Nanobody variants against tropinone reductase

Target, tropinone reductase from Mesangiospermae (possibly one domain of it): MAKEESSNPKSRWSLTGMTALVTGGTRGIGHAIVEELATLGATVYTCSRNEAELNRCLQGWAAKGFSVSGSVCDASSRPQREQLFDKVSSLFNGKLNILVSYPLICTLCIGFYTLGMHL

Starting nanobody binder, numbered sequentially along the chain: EVQLVESGGRLVRTGGSLRLSCAASGDISSIYEVGWFRQAPGKEREVVARIFIGTGGAWHADFVKGRFTISRDNAKNTVYLQMNSLKPEDTAVYYCAANLRGWAETRYHHWGQGTQVTVSS

Backbone model:
């Protein structure tokens, strides 16, 4: 008698210990990506131009037990994008595994894997 | 509620070393990030270093890079600032502050009362 296979993909919990930067994570696809990465156990840093919106999202994610933090950043500003990336890389000990941003924001590859995603 | 207590500030000579401690108590499970800040007389408070409690990842301001190191001991609920190669311009009151889950990093909700560091020539 064949036994039912009930295994879930164990790769989902494989993001534990992974770090991510998601620009524009308070709306739309960016928001969904933050939630999915955090659900899989990643530590996520995000940003938004709108502080009130960012705080609402961060509070909601904290209530879910997600490891998400963020700062106000105008992603259209090259100096601010570069400062954001440098800070986040340092806060993750140079281990930024996942980068989800528009192409003009990603200027460095650090750590084990960099994934540029167009939103 | 979270309480933070700094210690270790004192008078040291130029070139000396000092380690500051920031002990956390209360509802410490809500702490996400701890920062060290400093304020010299007549100047605005400025961030010195930050550390994520969960990862231990740290960021240091350019004016202290290579000289100061922030670290944490989660078993003791304590964050440290190791200060080496001290200069007279490092003279300030040093504060630790905690950022709680659910807030952007510019929203430090809990502050210690500060510890004085004085660097003499």
């Amino acid at each position: 008698m064949a036994k039912e296979e009930s295994s879930n993909p164990k790769s989902r919990w494989s993001l534990t210990g992974m770090t991510a930067l998601v620009t524009g994570g308070t709306r739309g696809i960016g928001h969904a990506i933050v939630e999915e990465l955090a659900t899989l156990g990643a530590t996520v840093y995000t940003c938004s131009r709108n502080e009130a919106e960012l705080n609402r999202c961060l509070q909601g994610w904290a209530a879910k037990g997600f490891s998400v933090s963020g700062s106000v950043c105008d992603a259209s500003s090259r100096p601010q994008r570069e400062q954001l990336f440098d800070k986040v890389s340092s806060l993750f000990n140079g281990k930024l595994n996942i980068l989800v941003s528009y192409p003009l924001i990603c200027t460095l590859c650090i750590g084990f894997y960099t994934l540029g995603m167009h939103l | 509620e979270v309480q933070l207590v700094e210690s270790g500030g004192r008078l040291v000579r130029t070139g000396g070393s000092l380690r500051l401690s920031c002990a956390a108590s209360g509802d410490i499970s809500s702490i996400y990030e701890v920062g060290w800040f400093r304020q010299a007389p007549g100047k605005e408070r400025e961030v010195v270093a930050r550390i994520f409690i969960g990862t231990g990842g740290a960021w240091h301001a350019d004016f202290v890079k290579g000289r100061f190191t922030i670290s944490r001991d989660n078993a003791k609920n304590t964050v440290y600032l190791q200060m080496n190669s001290l200069k007279p311009e490092d003279t300030a009151v040093y504060y630790c502050a905690a950022n709680l889950r659910g807030w952007a990093e510019t929203r430090y909700h809990h502050w210690g009362q500060g510890t004085q560091v004085t660097v003499s020539s």

All structures and binding effects here are computed, and only experiments could confirm them.

1. Q: The binder's Tyr32, in CDR1, rests against target Ser69, while its Gly57, in CDR2, grazes target Ser90, Leu91 and Asn93. What do Tyr32Lys and Gly57Tyr do together?
A: They are predicted to weaken binding, so the starting design stays. The mutant cannot be placed reliably on the target. Losing the aromatic contact or crowding position 57 could be responsible.

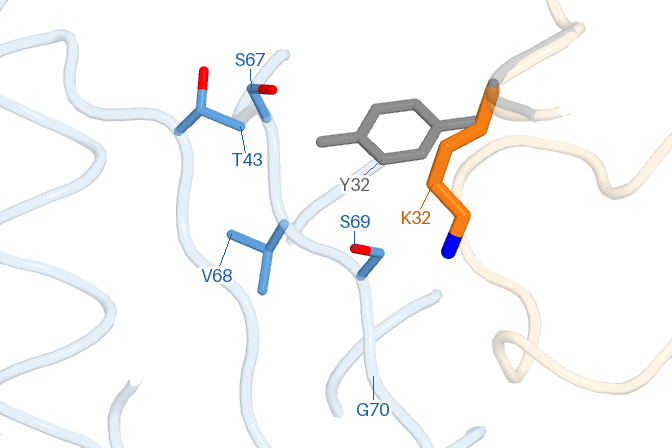
Tyr32Lys laid onto the earlier pose near target Ser69, with the old side chain gray, the new one orange and target residues blue. Only one of the repeated predictions is pictured each time, with dashes for its possible hydrogen bonds; a bond that most other predictions lack is treated as absent in the text.

2. Q: In CDR2, Gly56 brushes target Asn93, and Trp59 lies across target Lys87, Ser90 and Leu91. How does a mutant with Gly56Glu and Trp59Met fare?
A: Predicted binding is about unchanged, and neither swap is kept. Glu56 finds no lasting partner and Met59 retains only Ser90, but binder Thr55 now meets target Phe92, which may offset the lost packing.

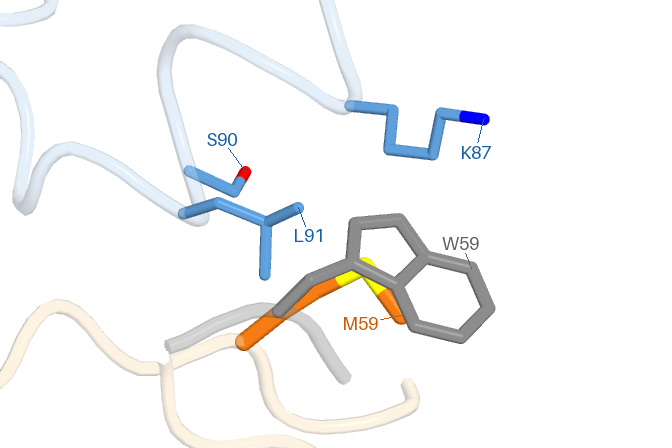
Trp59Met beside target Lys87, Ser90 and Leu91.

3. Q: Binder Gly57 skirts target Ser90, Leu91 and Asn93, and Trp103, in CDR3, leans on Asn55 and Gln59 of a target helix. What follows from Gly57Glu with Trp103Gly?
A: This mutant is a poorer predicted binder and is dropped. Its position on the target is uncertain. Removing the large indole ring plausibly costs packing, though the glutamate may also fit badly.

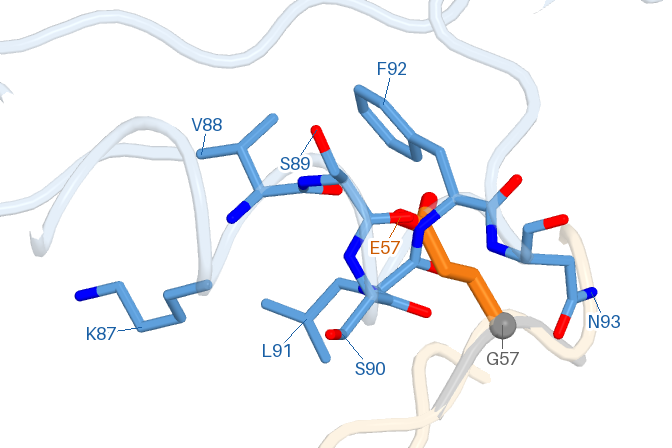
Gly57Glu laid onto the earlier pose near target Ser90, Leu91 and Asn93.

4. Q: In CDR3, Glu105 hydrogen-bonds to target Tyr45, pairs backbones with Gly70, touches Ser71 and forms a salt bridge with Lys87. Binder Thr106 just reaches target Glu51. What about Glu105Ser with Thr106Asp?
A: Predicted binding is improved, making this the best design so far. Ser105 gives up the salt bridge, keeps both hydrogen bonds and adds another to the Gly70 backbone. Asp106 lightly touches target Ser71 and Val72. Binder Arg101 now meets target Ala62, and the backbone of binder Gly102 bonds to target Gln59. A short hydroxyl side chain may let the loop settle against the target strand, although either swap could contribute.

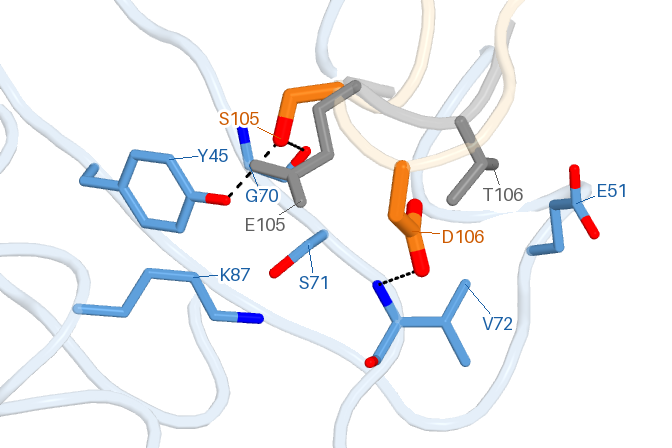
Glu105Ser and Thr106Asp with target Tyr45, Gly70, Ser71 and Lys87.

5. Q: Phe52, in CDR2, nestles against target Tyr45, Leu91 and Phe92, and Arg101, in CDR3, against target Ala62. What is the effect of Phe52Ile with Arg101Val?
A: The pair is predicted to be helpful, and both swaps are carried forward. Ile52 contacts only Leu91, and Val101 hardly reaches Ala62. These reduced contacts do not explain the gain.

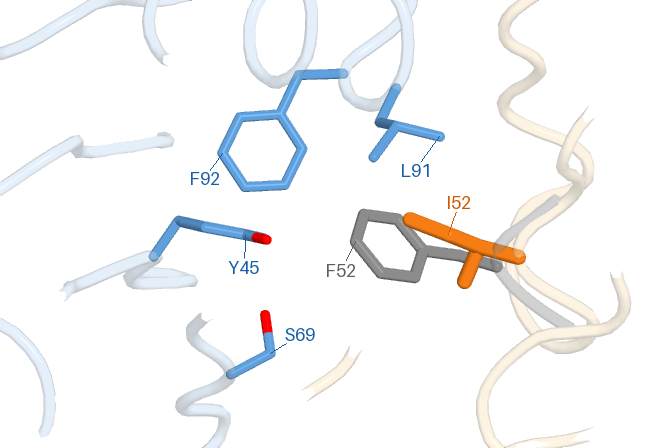
Phe52Ile among target Tyr45, Leu91 and Phe92.

6. Q: Binder Gly57 sits at the fringe of target Leu91 and Asn93, while binder Trp103 rests on target Asn55 and Gln59. How do Gly57Asn and Trp103Tyr compare with the best design so far?
A: They are strongly disfavored by the calculation and are not kept. No dependable bound arrangement emerges. Tyrosine may cover the helix less well than tryptophan, or asparagine may disturb CDR2.

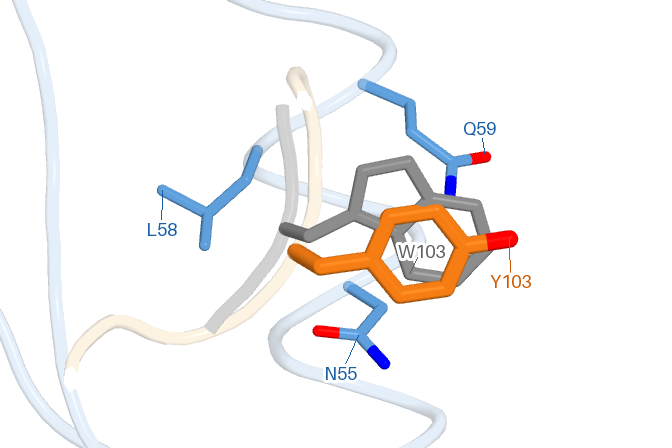
Trp103Tyr beside target Asn55, Leu58 and Gln59.

7. Q: Glu33, in CDR1, has no persistent target contact, while binder Ser105 hydrogen-bonds to target Tyr45 and Gly70. What happens with Glu33Asn and Ser105Thr?
A: The mutant is a better predicted binder and becomes the best design so far. Thr105 keeps serine's hydrogen bonds and also presses against Tyr45, while binder Asp106 loses packing with target Ser71. Threonine's extra methyl group may improve the fit. Asn33 has no steady partner either, but removing a charge there could matter indirectly.

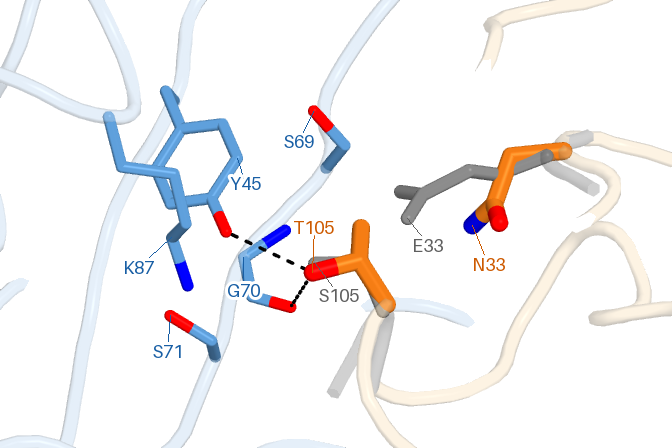
Ser105Thr and Glu33Asn with target Tyr45, Gly70 and Ser71.

8. Q: Binder Tyr32 now both touches and hydrogen-bonds to target Ser69, and binder Gly57 grazes target Ser90, Leu91 and Asn93. What do Tyr32His and Gly57Asn bring?
A: Predicted binding is reduced, so both are set aside. His32 keeps only the hydrogen bond. Asn57 bonds to the Leu91 backbone and contacts Asn93. Target Lys87 gains a salt bridge with binder Asp106 and is no longer near the like charge of binder Arg50. However, binder Trp59 loses its hold on Lys87 and Leu91, which suggests that lost packing outweighs the new polar contacts.

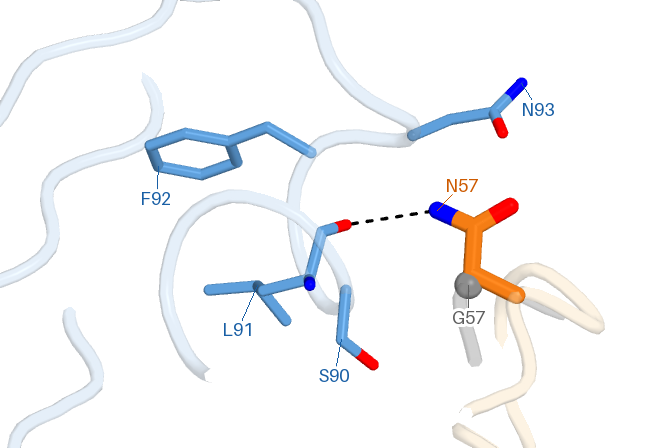
Gly57Asn near target Ser90, Leu91, Phe92 and Asn93.

9. Q: Binder Gly57 still brushes target Ser90, Leu91 and Asn93, and binder Trp103 now leans on target Asn55. How do Gly57Asn and Trp103Tyr fare with Asn33 and Thr105 in the binder?
A: They are again predicted to be harmful and are dropped. Asn57 bonds to the Leu91 backbone, while Tyr103 only skims target Asn55, Leu58 and Gln59. Binder Trp59 loses target Lys87 and Leu91, and Thr105 loses its packing against target Tyr45. Trp59 changes the same way in mutant 8, so Asn57 may be dislodging it.

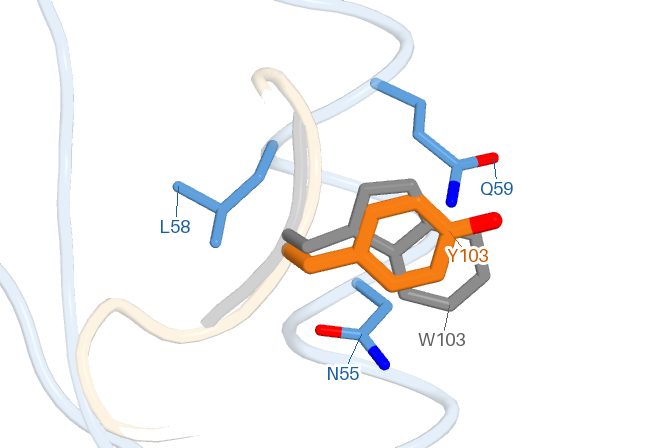
Trp103Tyr with target Asn55, Leu58 and Gln59.

10. Q: Binder Tyr32 lies against and bonds to target Ser69, and Arg107, in CDR3, forms a salt bridge with target Glu51. What comes of Tyr32Gln with Arg107Gly?
A: The swaps are predicted to weaken binding greatly, and neither is kept. The modelled placement is too uncertain to reveal new contacts, but removing both the ring and the salt bridge is a plausible cause.

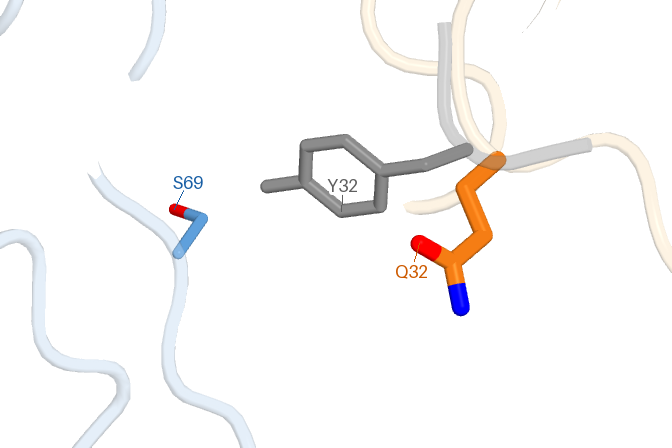
Tyr32Gln laid onto the earlier pose beside target Ser69.

11. Q: Arg50, in CDR2, holds its positive charge near that of target Lys87, and the backbone of binder Gly102 bonds to target Gln59. What is expected of Arg50Ala with Gly102Ala?
A: This is a far poorer predicted binder and is discarded. It has no reliable docked position. Any relief of repulsion seems outweighed, perhaps because CDR3 needs glycine's small size and flexibility, or because Arg50 supports the binder's own structure.

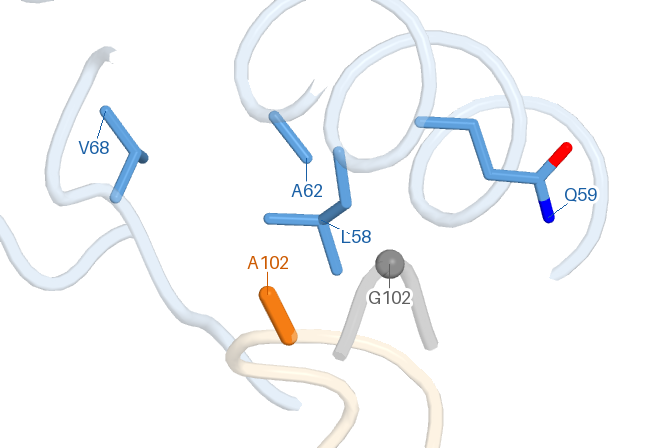
Gly102Ala laid onto the earlier pose near target Leu58, Gln59 and Ala62.

12. Q: Ala58, in CDR2, makes glancing contact with target Ser90, Leu91 and Asn93, as binder Val101 does with target Ala62. What do Ala58Thr and Val101Trp change?
A: Predicted binding is sharply reduced, and the best design so far stands. Thr58 keeps the same light contacts, Trp101 reaches target Ser67, and binder Arg50 is no longer close to target Lys87. The contacts do not account for so large a loss.

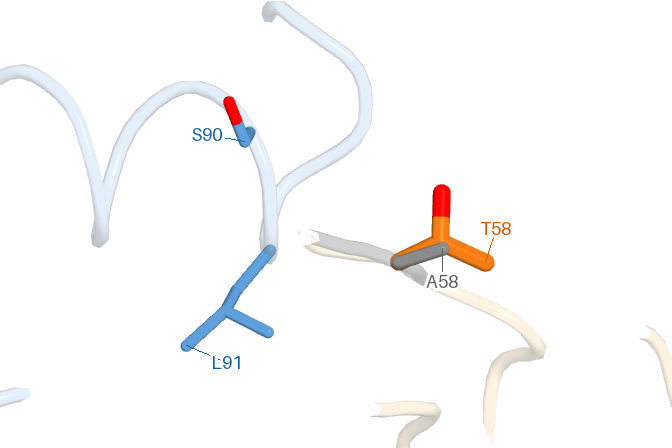
Ala58Thr next to target Ser90 and Leu91.

13. Q: Binder Tyr32 touches and bonds to target Ser69, while binder Thr105 fits against target Tyr45 and bonds to it and to Gly70. How does Tyr32Phe with Thr105Asp turn out?
A: The calculation strongly disfavors the pair, which is not kept. Phe32 still touches Ser69 but lacks the hydrogen bond. Asp105 retains the Tyr45 contacts and backbone pairing and gains a salt bridge with target Lys87, yet loses the additional bond to the Gly70 backbone. The missing hydroxyls probably matter, since a charged carboxylate cannot replace threonine as a hydrogen-bond donor.

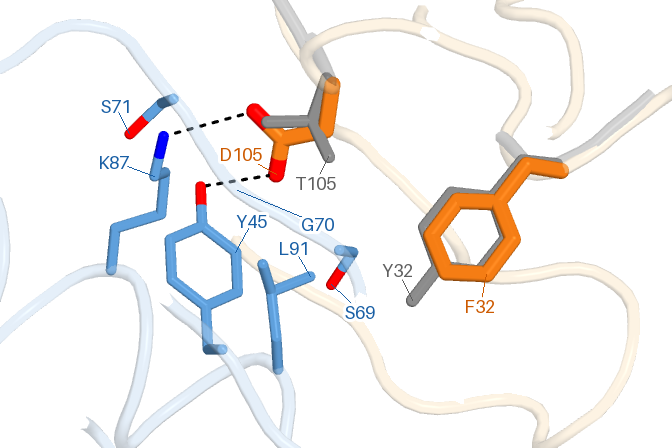
Thr105Asp and Tyr32Phe with target Tyr45, Ser69, Gly70 and Lys87.

14. Q: In CDR3, Gly102 bonds through its backbone to target Gln59, and Asp106 skims target Ser71 and Val72. What results from Gly102Tyr with Asp106Tyr?
A: The pair is predicted to be very harmful and is left out. The complex cannot be modelled with confidence. Bulky rings may crowd the loop, and a need for glycine at 102 would also fit mutant 11.

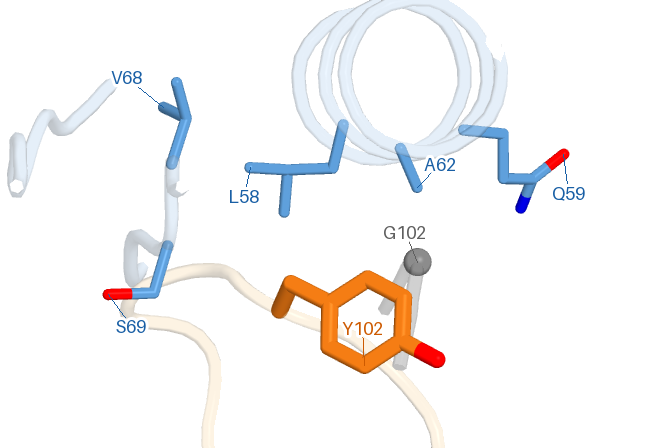
Gly102Tyr laid onto the earlier pose near target Leu58, Gln59 and Ala62.

15. Q: Binder Ile52 contacts target Leu91, and binder Arg107 pairs its charge with target Glu51. What about Ile52Leu with Arg107Ser?
A: These swaps are predicted to be roughly harmless, but are not carried forward. Leu52 still meets Leu91, and Ser107 hydrogen-bonds to Glu51, suggesting that a neutral polar contact can stand in for the salt bridge.

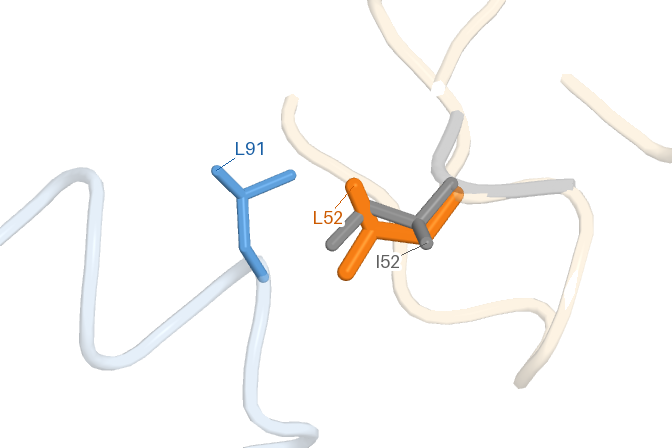
Ile52Leu beside target Leu91.

16. Q: Binder Thr105 hydrogen-bonds to target Tyr45 and Gly70, and binder Arg107 has its salt bridge with target Glu51. What do Thr105Val and Arg107Gln do?
A: Predicted binding is greatly reduced, so neither stays. Val105 sits against Tyr45 and Gly70 and keeps the backbone pairing, but loses the side-chain hydrogen bonds. Gln107 touches Glu51 and bonds to it and to target Asn55. Because valine resembles threonine in shape and mutant 15 tolerates losing arginine, the missing hydroxyl is the likelier cause.

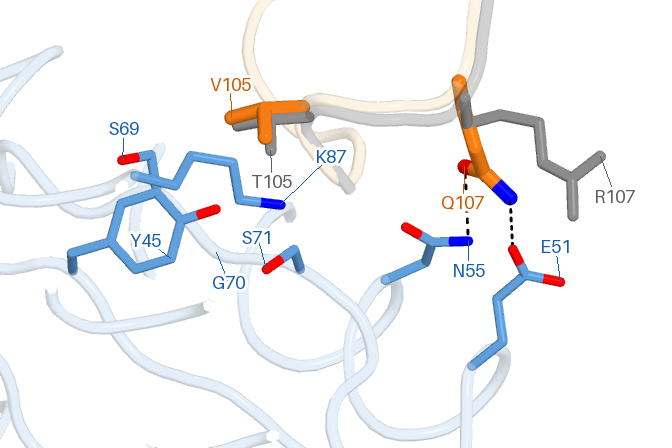
Thr105Val and Arg107Gln with target Tyr45, Glu51, Asn55 and Gly70.

The best design overall is mutant 7, which differs from the start by Glu33Asn, Phe52Ile, Arg101Val, Glu105Thr and Thr106Asp. It is a far better predicted binder than the start, and its interface is modelled with moderate confidence.

Final design: EVQLVESGGRLVRTGGSLRLSCAASGDISSIYNVGWFRQAPGKEREVVARIIIGTGGAWHADFVKGRFTISRDNAKNTVYLQMNSLKPEDTAVYYCAANLVGWATDRYHHWGQGTQVTVSS

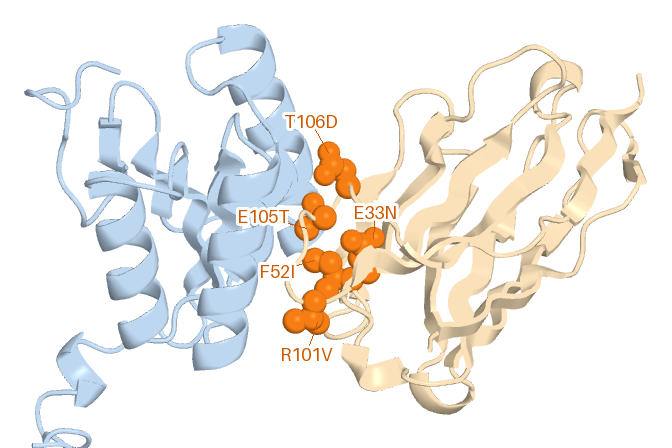
The whole final complex, with the target pale blue, the binder pale orange and side chains that differ from the start as orange spheres.

Since every mutant carries two swaps, preferences at single positions are inferences. The predictions favor a CDR3 that pairs backbones with the target strand at Gly70 and has a small hydroxyl side chain at 105, preferably threonine, bonding to target Tyr45 and Gly70. Along the neighboring helix, they favor backbone bonds from binder Gly102 and Ala104 to target Gln59 and Asn55, binder Trp103 against Asn55, and arginine or serine at 107 facing target Glu51. Elsewhere, they favor binder Tyr32 on target Ser69, isoleucine or leucine at 52 against target Leu91, and binder Trp59 across target Lys87, Ser90 and Leu91, although methionine is tolerated there in one pairing.

The calculation disfavors mutants that replace the binder's Gly57, Gly102, Tyr32 or Trp103, put an acid or valine at 105, or combine Thr58 with Trp101. A salt bridge to target Lys87 does not appear to be worth the loss of close packing or hydroxyl hydrogen bonds.